Target, a response regulator from Noviherbaspirillum: MKHILVVDDAEAIAYLFSKYFQRHRFRVSVAGDGHAAVRISETDRIDGIVTDFRMAGMDGRELVERLRQHQPDLPAIIVSAFATDVPDENRNTKIFNKPVDPMILVHRMSDMLIDVETARNMKADSGPGH

Starting design, a 94-residue minibinder: MSEIAKELAKVIKIANKYLKSPKKSIEDIKYVLMLIDDSLDDIKDALEDDDDEKNKKDDKDVLKKFKKELLEIRKPLAKELKDLLYKEAKEKNQ

Predicted complex (target, then binder):
Amino acid sequence: MKHILVVDDAEAIAYLFSKYFQRHRFRVSVAGDGHAAVRISETDRIDGIVTDFRMAGMDGRELVERLRQHQPDLPAIIVSAFATDVPDENRNTKIFNKPVDPMILVHRMSDMLIDVETARNMKADSGPGH
Amino acid sequence: MSEIAKELAKVIKIANKYLKSPKKSIEDIKYVLMLIDDSLDDIKDALEDDDDEKNKKDDKDVLKKFKKELLEIRKPLAKELKDLLYKEAKEKNQ
Repeated sequence: MKHILVVDDAEAIAYLFSKYFQRHRFRVSVAGDGHAAVRISETDRIDGIVTDFRMAGMDGRELVERLRQHQPDLPAIIVSAFATDVPDENRNTKIFNKPVDPMILVHRMSDMLIDVETARNMKADSGPGH
Repeated sequence: MSEIAKELAKVIKIANKYLKSPKKSIEDIKYVLMLIDDSLDDIKDALEDDDDEKNKKDDKDVLKKFKKELLEIRKPLAKELKDLLYKEAKEKNQ
């Protein structure tokens, strides 16, 4: 069971996202800020992260960069309320503007997790993941 | 029944706390309304699931009470969203 970390200081949003991920066979941890998210990742390995972009102290981009020091391929979704937030997307980072349908987040994370597993299996000369 | 009741009670607590919040945004209200509507759908499905057991009457009564509570929270939040959308539209047209 893949473990998703949901990071948002708005309790209702974090709960809504966690509910959708749990229904789709993910284990979910919730953090209210970037420092709490880092502490969770240090004690309970995560497979992907969904984070708000603008947070006090540590923003979502900084959080993802810090987590990637130990997990360079970590799939990350950043959710932003502002159209002017235009971070670079790449294979492992996707950006969504609020409001976003939580099912879109679930599907995108699932695709990203498959892509990471496929890349690892190609190195190991293994068949595709599940 | 205990699992769905626990989940619904938590949604109601979160939604009530948000309703009383002094700062609301269009985006956040939309997410809280999504959470309420998802919970209302869960209640609808549970009330239509006629896999009858003992205590089914008590379970239905609890779900109906939660439905009423969610609708009471939903109504003022939907009005606040409508008001904020109207204000945003006027500001963009100035």

The site ran along the target helix carrying Glu11 through Arg23 and across to the stretch from Lys98 to Pro102. The binder's first helix lay over target Ala12 and Tyr15, with salt bridges to Glu11 and Lys19 on either side. Its second helix covered a hydrophobic patch around target Ile13, Leu16 and Phe17 and presented acidic side chains to target Lys19 and Arg23. All structures and binding outcomes here were computed, and none was measured. Each candidate was built on the working design, meaning the best one up to that point.

The first candidate carried p.Glu7Asp, shortening a first-helix residue that formed a salt bridge with target Lys19. It outperformed the start in silico and became the working design. Binder Asp7 kept the bridge and added a hydrogen bond to target Tyr15, so the shorter side chain probably held its carboxylate where both partners could reach it.

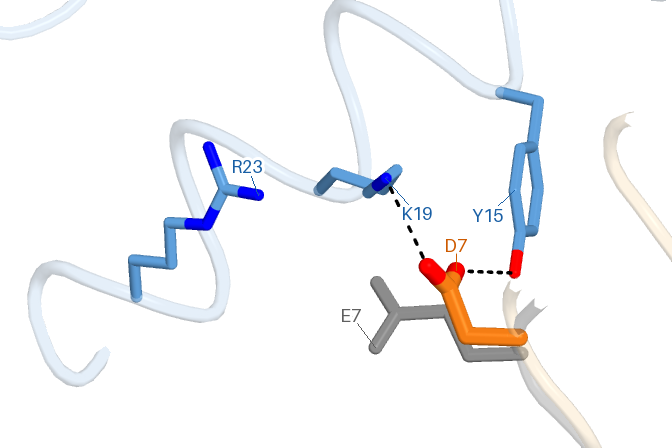
Binder p.Glu7Asp with target Tyr15, Lys19 and Arg23; close-ups show the old side chain in gray, the new one in orange and target residues in blue. These views use one predicted model apiece and draw its polar contacts as dashes; the discussion ignores those that don't recur across predictions.

In the second helix, p.Met34Gly removed a side chain that rested against target Leu16. This candidate was predicted to bind far more weakly and was dropped. It could not be placed reliably on the target, leaving no contacts to inspect. Glycine offers almost no hydrophobic surface and tends to destabilize helices, and either effect could have contributed.

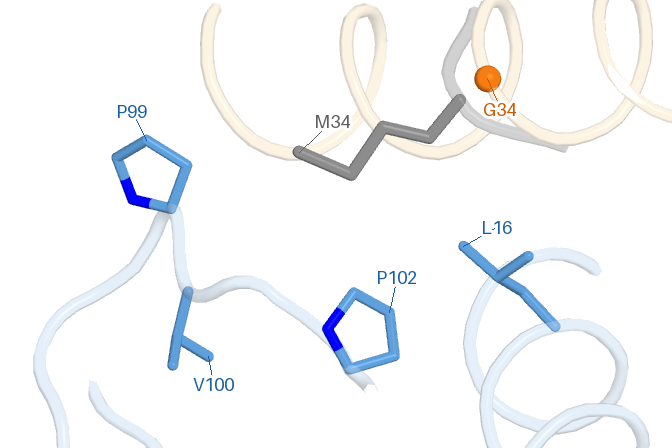
Binder p.Met34Gly with target Leu16, Pro99, Val100 and Pro102.

Next came p.Leu35Val, at a second-helix leucine that touched target Ala12, Tyr15 and Leu16. The candidate underperformed the working design in silico by a wide margin. Valine reached only Leu16 of those three, and binder Asp7 lost its links to target Tyr15 and Lys19. A shorter side chain, branched close to the backbone, apparently could not fill the same space.

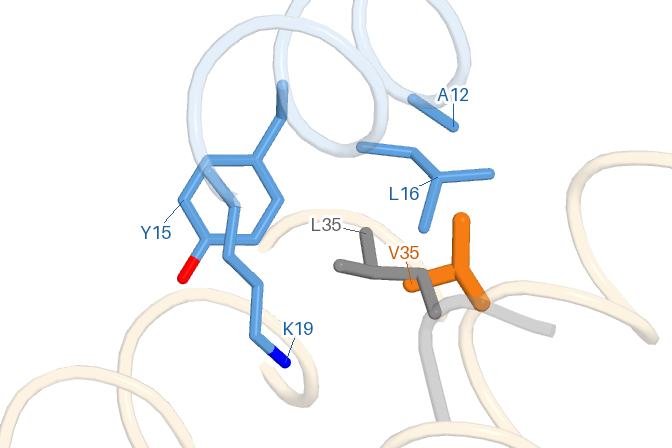
Binder p.Leu35Val beside target Ala12, Tyr15, Leu16 and Lys19.

Farther along that helix, p.Asp42Trp put a large aromatic ring in place of an acid paired with target Arg23. Predicted binding was weaker, so the aspartate stayed. Tryptophan found no lasting partner on the target, although binder Lys30 gained contact with target Pro99. Giving up a salt bridge at this positively charged edge was the likely cost.

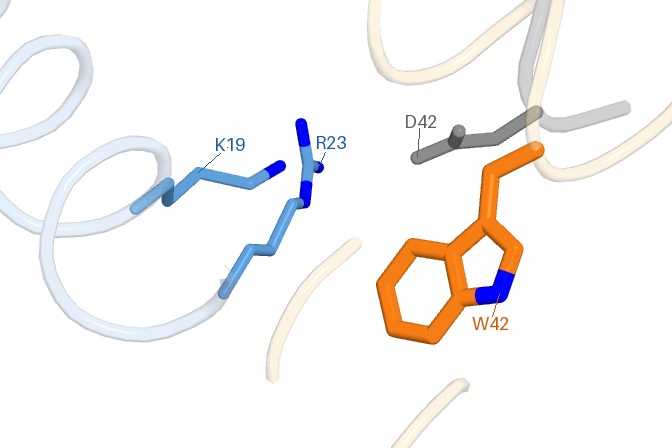
Binder p.Asp42Trp with target Lys19 and Arg23.

The change p.Val32Tyr enlarged a second-helix residue that only grazed target Ala12. In silico, this candidate underperformed badly. The tyrosine did settle against Ala12, but the salt bridges from binder Asp7 to target Lys19 and from binder Lys17 to target Glu11 both disappeared. The added bulk may have nudged the binder's first helix away from its partners.

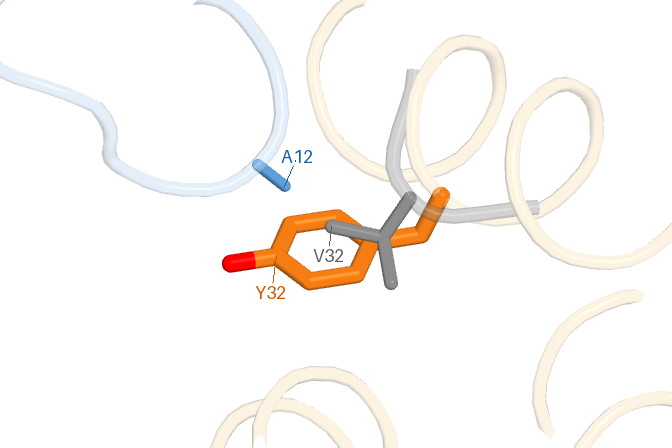
Binder p.Val32Tyr next to target Ala12.

With p.Leu35Ile, the binder leucine lying against target Ala12, Tyr15 and Leu16 was exchanged for its isomer. Much weaker binding was predicted, and leucine was retained. No dependable model of the complex emerged. Since size and hydrophobicity hardly changed, shape was the likely issue: isoleucine, like valine, branches at the beta carbon, which alters packing and suits a helix less well.

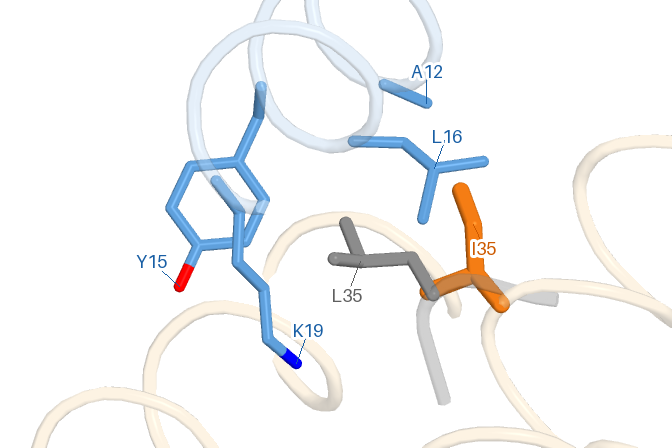
Binder p.Leu35Ile with target Ala12, Tyr15, Leu16 and Lys19.

One candidate combined p.Asp7Arg and p.Lys17Arg in the first helix. The aspartate had engaged target Tyr15 and Lys19, and the lysine had paired with target Glu11. The combination greatly underperformed in silico. Binder Arg17 still bridged to target Glu11, and binder Asp28 picked up target Ile13 and Lys98, but binder Arg7 merely brushed target Tyr15. Putting a positive charge near target Lys19 seemed the likelier problem, though neither change was tested alone.

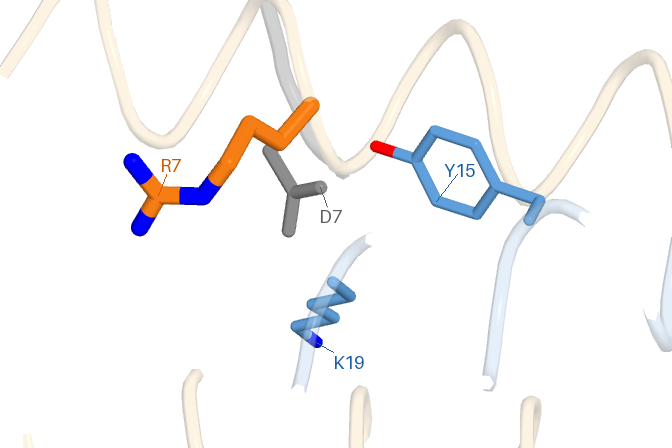
Binder p.Asp7Arg with target Tyr15 and Lys19.

Two lysines arrived together in p.Ile14Lys and p.Glu27Lys. Binder Ile14, in the first helix, had covered target Glu11, Ala12 and Tyr15, while binder Glu27, in the second, had leaned on target Lys98. The pair was predicted to bind far more weakly. Neither lysine held a stable contact, and the binder shifted, separating its Tyr31 from target Pro99 and breaking the bridges from its Asp38 to target Lys19 and Arg23. Charge at a packing position, repulsion from target Lys98, or both could have been responsible.

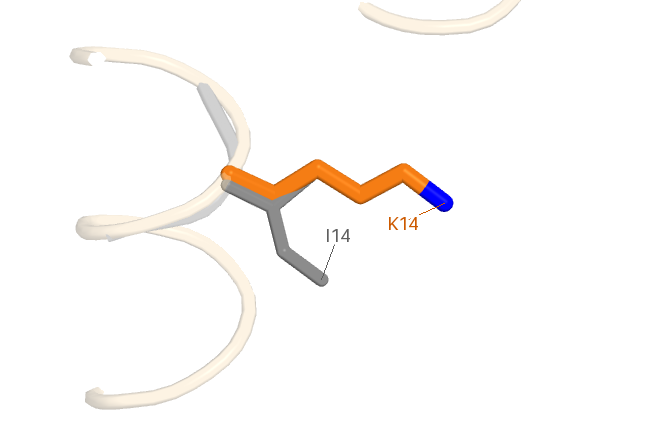
Binder p.Ile14Lys, with the old binder laid onto the new pose and no target residue close enough to draw.

Another pairing joined p.Val11Tyr in the first helix with p.Lys30Val in the second. The original valine sat against target Tyr15, and the lysine just skimmed target Pro99. This candidate underperformed heavily in silico and was set aside. Its position on the target was too uncertain for contacts to explain the result. Crowding between the new ring and target Tyr15 was conceivable, but the two changes could not be separated.

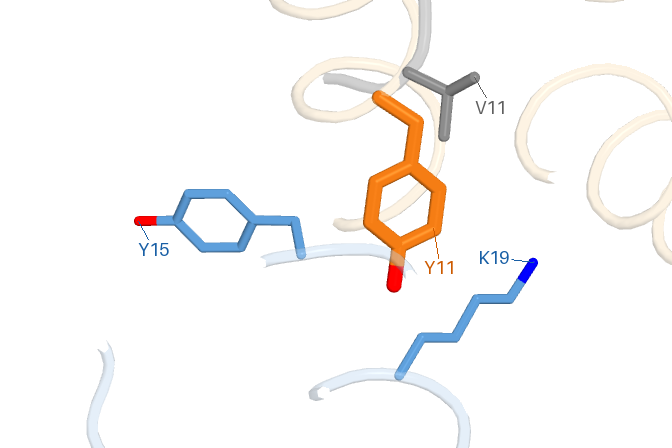
Binder p.Val11Tyr beside target Tyr15 and Lys19.

The change p.Asp38Glu lengthened a second-helix acid that bridged to target Lys19 and Arg23 and hydrogen-bonded to target Tyr20. Predicted binding was about the same, and the working design kept aspartate. Glutamate held on to Tyr20 and Arg23 but not Lys19, and binder Asp42 lost its own bridge to target Arg23. Meanwhile, binder Glu27 gained target Pro99, and binder Asp28 gained target Ile13 and Lys98. The gains and losses plausibly cancelled.

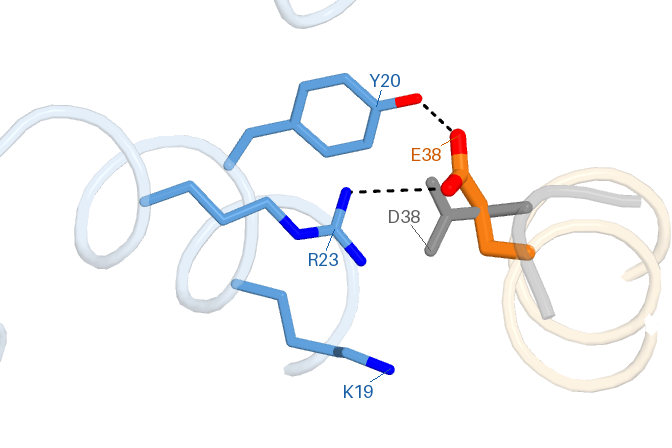
Binder p.Asp38Glu with target Lys19, Tyr20 and Arg23.

In the first helix, p.Val11Asp placed an acid where valine had touched target Tyr15. The candidate came out roughly level in silico and was not adopted. Binder Asp11 hydrogen-bonded to target Tyr15 and bridged to target Lys19, but binder Asp7 lost its bond to that tyrosine, and packing along the second helix was reshuffled. The new acid seemed largely to duplicate a job already being done.

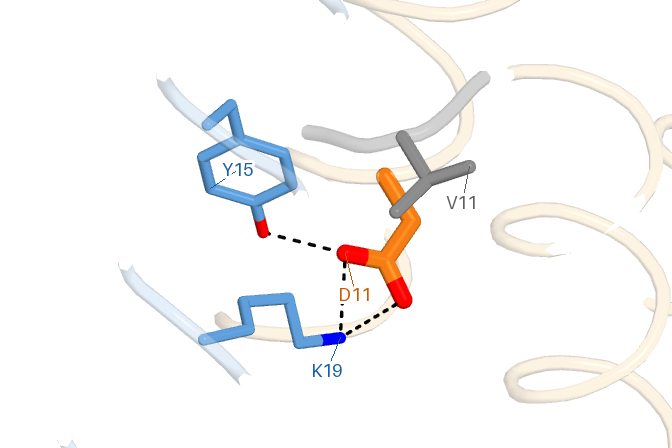
Binder p.Val11Asp with target Tyr15 and Lys19.

Then p.Asp7Ile was combined with p.Leu35Ile, replacing the acid that held target Tyr15 and Lys19 and the leucine that met target Ala12, Tyr15 and Leu16. The prediction was for much weaker binding, and no trustworthy arrangement of the two chains was found. Isoleucine at binder position 35 had already produced such a result alone, so this candidate said little about isoleucine at position 7.

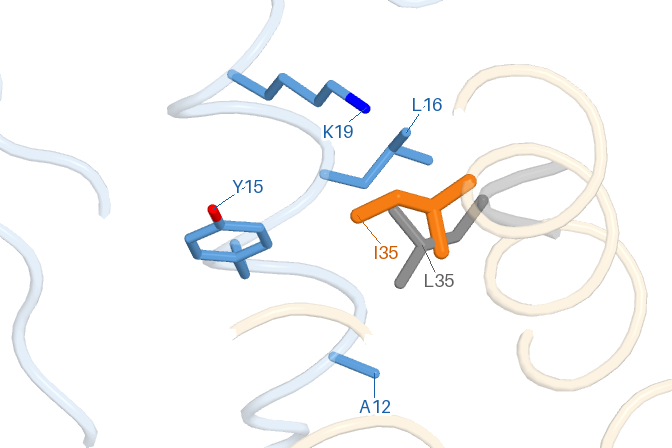
Binder p.Leu35Ile, from the paired changes, with target Ala12, Tyr15, Leu16 and Lys19.

The change p.Tyr31Met replaced a second-helix ring that lay among target Ile13, Phe17, Lys98 and Pro99 and hydrogen-bonded to the backbone of target Val100. This candidate was predicted to bind more tightly and became the working design. Methionine gave up the hydrogen bond but kept those neighbors and packed against Val100 as well. Binder Lys10, Glu27 and Asp28 gained contacts with target Glu11, Ala81 and Ile13, respectively, while binder Met34 lost target Leu16 and binder Leu35 lost target Tyr15. A flexible, nonpolar chain may have fitted this mostly hydrophobic pocket better than a rigid ring.

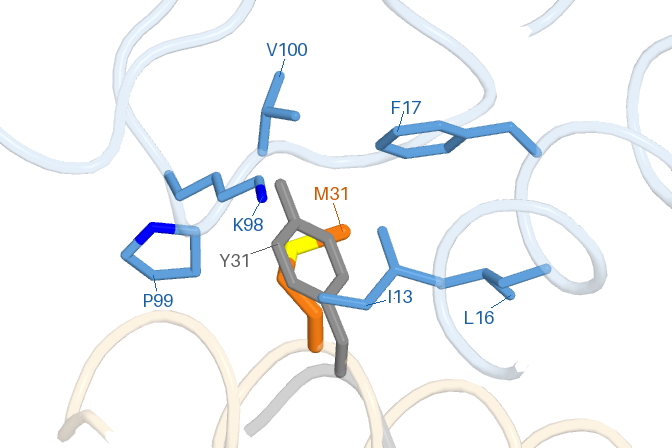
Binder p.Tyr31Met among target Ile13, Leu16, Phe17, Lys98, Pro99 and Val100.

On that background, p.Asp42Glu extended a second-helix acid that was then paired with both target Lys19 and Arg23. Computed binding was essentially unchanged, so aspartate remained. Glutamate made the same salt bridges. Taken with the tryptophan result, this suggested that negative charge mattered more here than exact length.

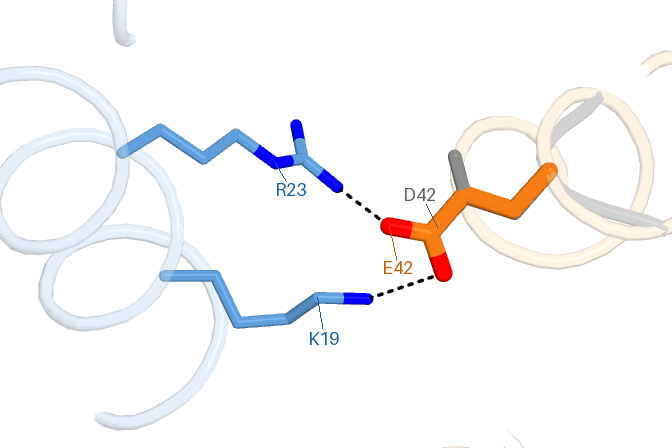
Binder p.Asp42Glu beside target Lys19 and Arg23.

A candidate carrying p.Ile14Leu and p.Glu27Gly altered both helices. The isoleucine had rested on target Glu11, Ala12 and Tyr15, and the glutamate on target Ala81 and Lys98. It outperformed the working design in silico, and both changes were carried forward. Leucine kept the same partners, whereas glycine only lightly touched target Ala81, Lys98 and Pro99. Binder Lys17, Tyr18 and Val32 gained packing against target Glu11, Ala10 and Ile13, respectively, although binder Lys10 and Asp38 lost their bridges to target Glu11 and Lys19. The binder may have settled closer to the start of the target helix, but neither change could be credited alone.

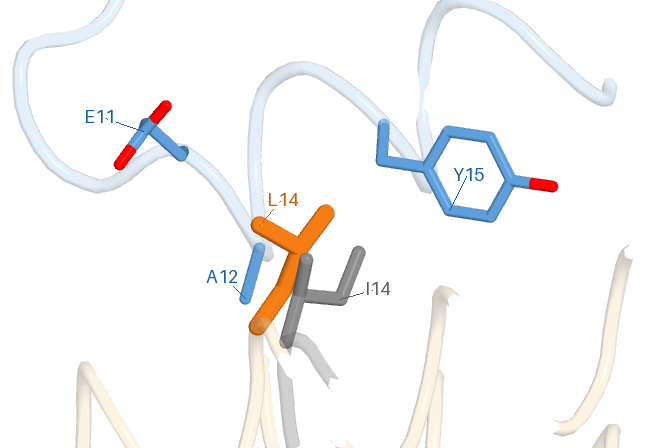
Binder p.Ile14Leu with target Glu11, Ala12 and Tyr15.

With p.Leu14Phe, an aromatic ring replaced the first-helix leucine lying over target Glu11, Ala12 and Tyr15. The candidate about matched the working design in silico, and leucine stayed. Phenylalanine touched the same residues, suggesting that this spot had room for a larger hydrophobic group but little more to offer it.

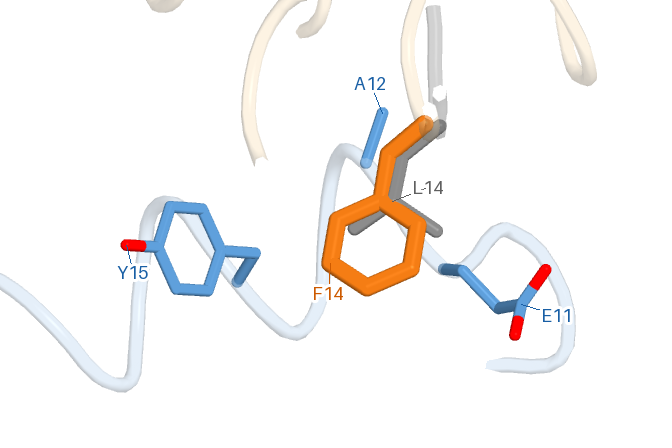
Binder p.Leu14Phe beside target Glu11, Ala12 and Tyr15.

The best design overall carried p.Glu7Asp, p.Ile14Leu, p.Glu27Gly and p.Tyr31Met. It was predicted to bind far more tightly than the start, and its interface was modelled with confidence.

Final sequence: MSEIAKDLAKVIKLANKYLKSPKKSIGDIKMVLMLIDDSLDDIKDALEDDDDEKNKKDDKDVLKKFKKELLEIRKPLAKELKDLLYKEAKEKNQ

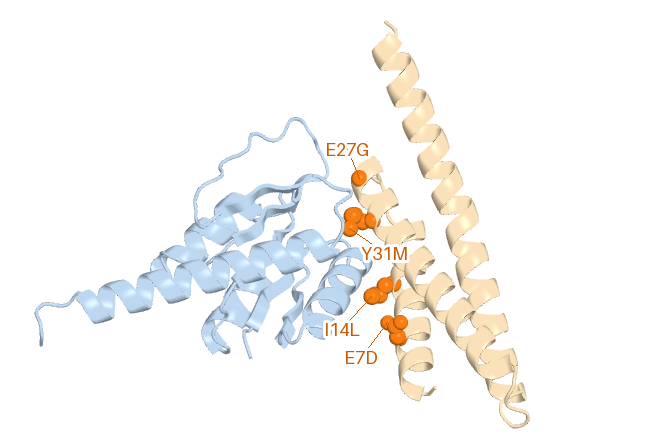
The whole final complex, with the target in pale blue, the binder in pale orange and side chains that differ from the start as orange spheres.

For this target, the predictions favored a hydrophobic center of well-matched shape. On the binder, that meant methionine at 31 for the pocket between target Ile13, Phe17 and the Lys98 to Val100 loop, methionine at 34 against target Leu16 and Pro102, and leucine at 35 over target Ala12 and Leu16. Binder position 14 suited a nonpolar side chain against target Glu11, Ala12 and Tyr15, with leucine and phenylalanine about equal.

Around that center, they favored complementary polar groups: aspartate at binder position 7 for target Tyr15 and Lys19, a positive charge at 17 for target Glu11, and acids of either length at 38 and 42, near target Tyr20 and Arg23. The binder changes to avoid were beta-branching at 35, glycine at 34, and bulky aromatics at 32 or 42. Positive charges at 7, 14 and 27, tyrosine at 11 and valine at 30 were also suspect, though these were only tested in pairs.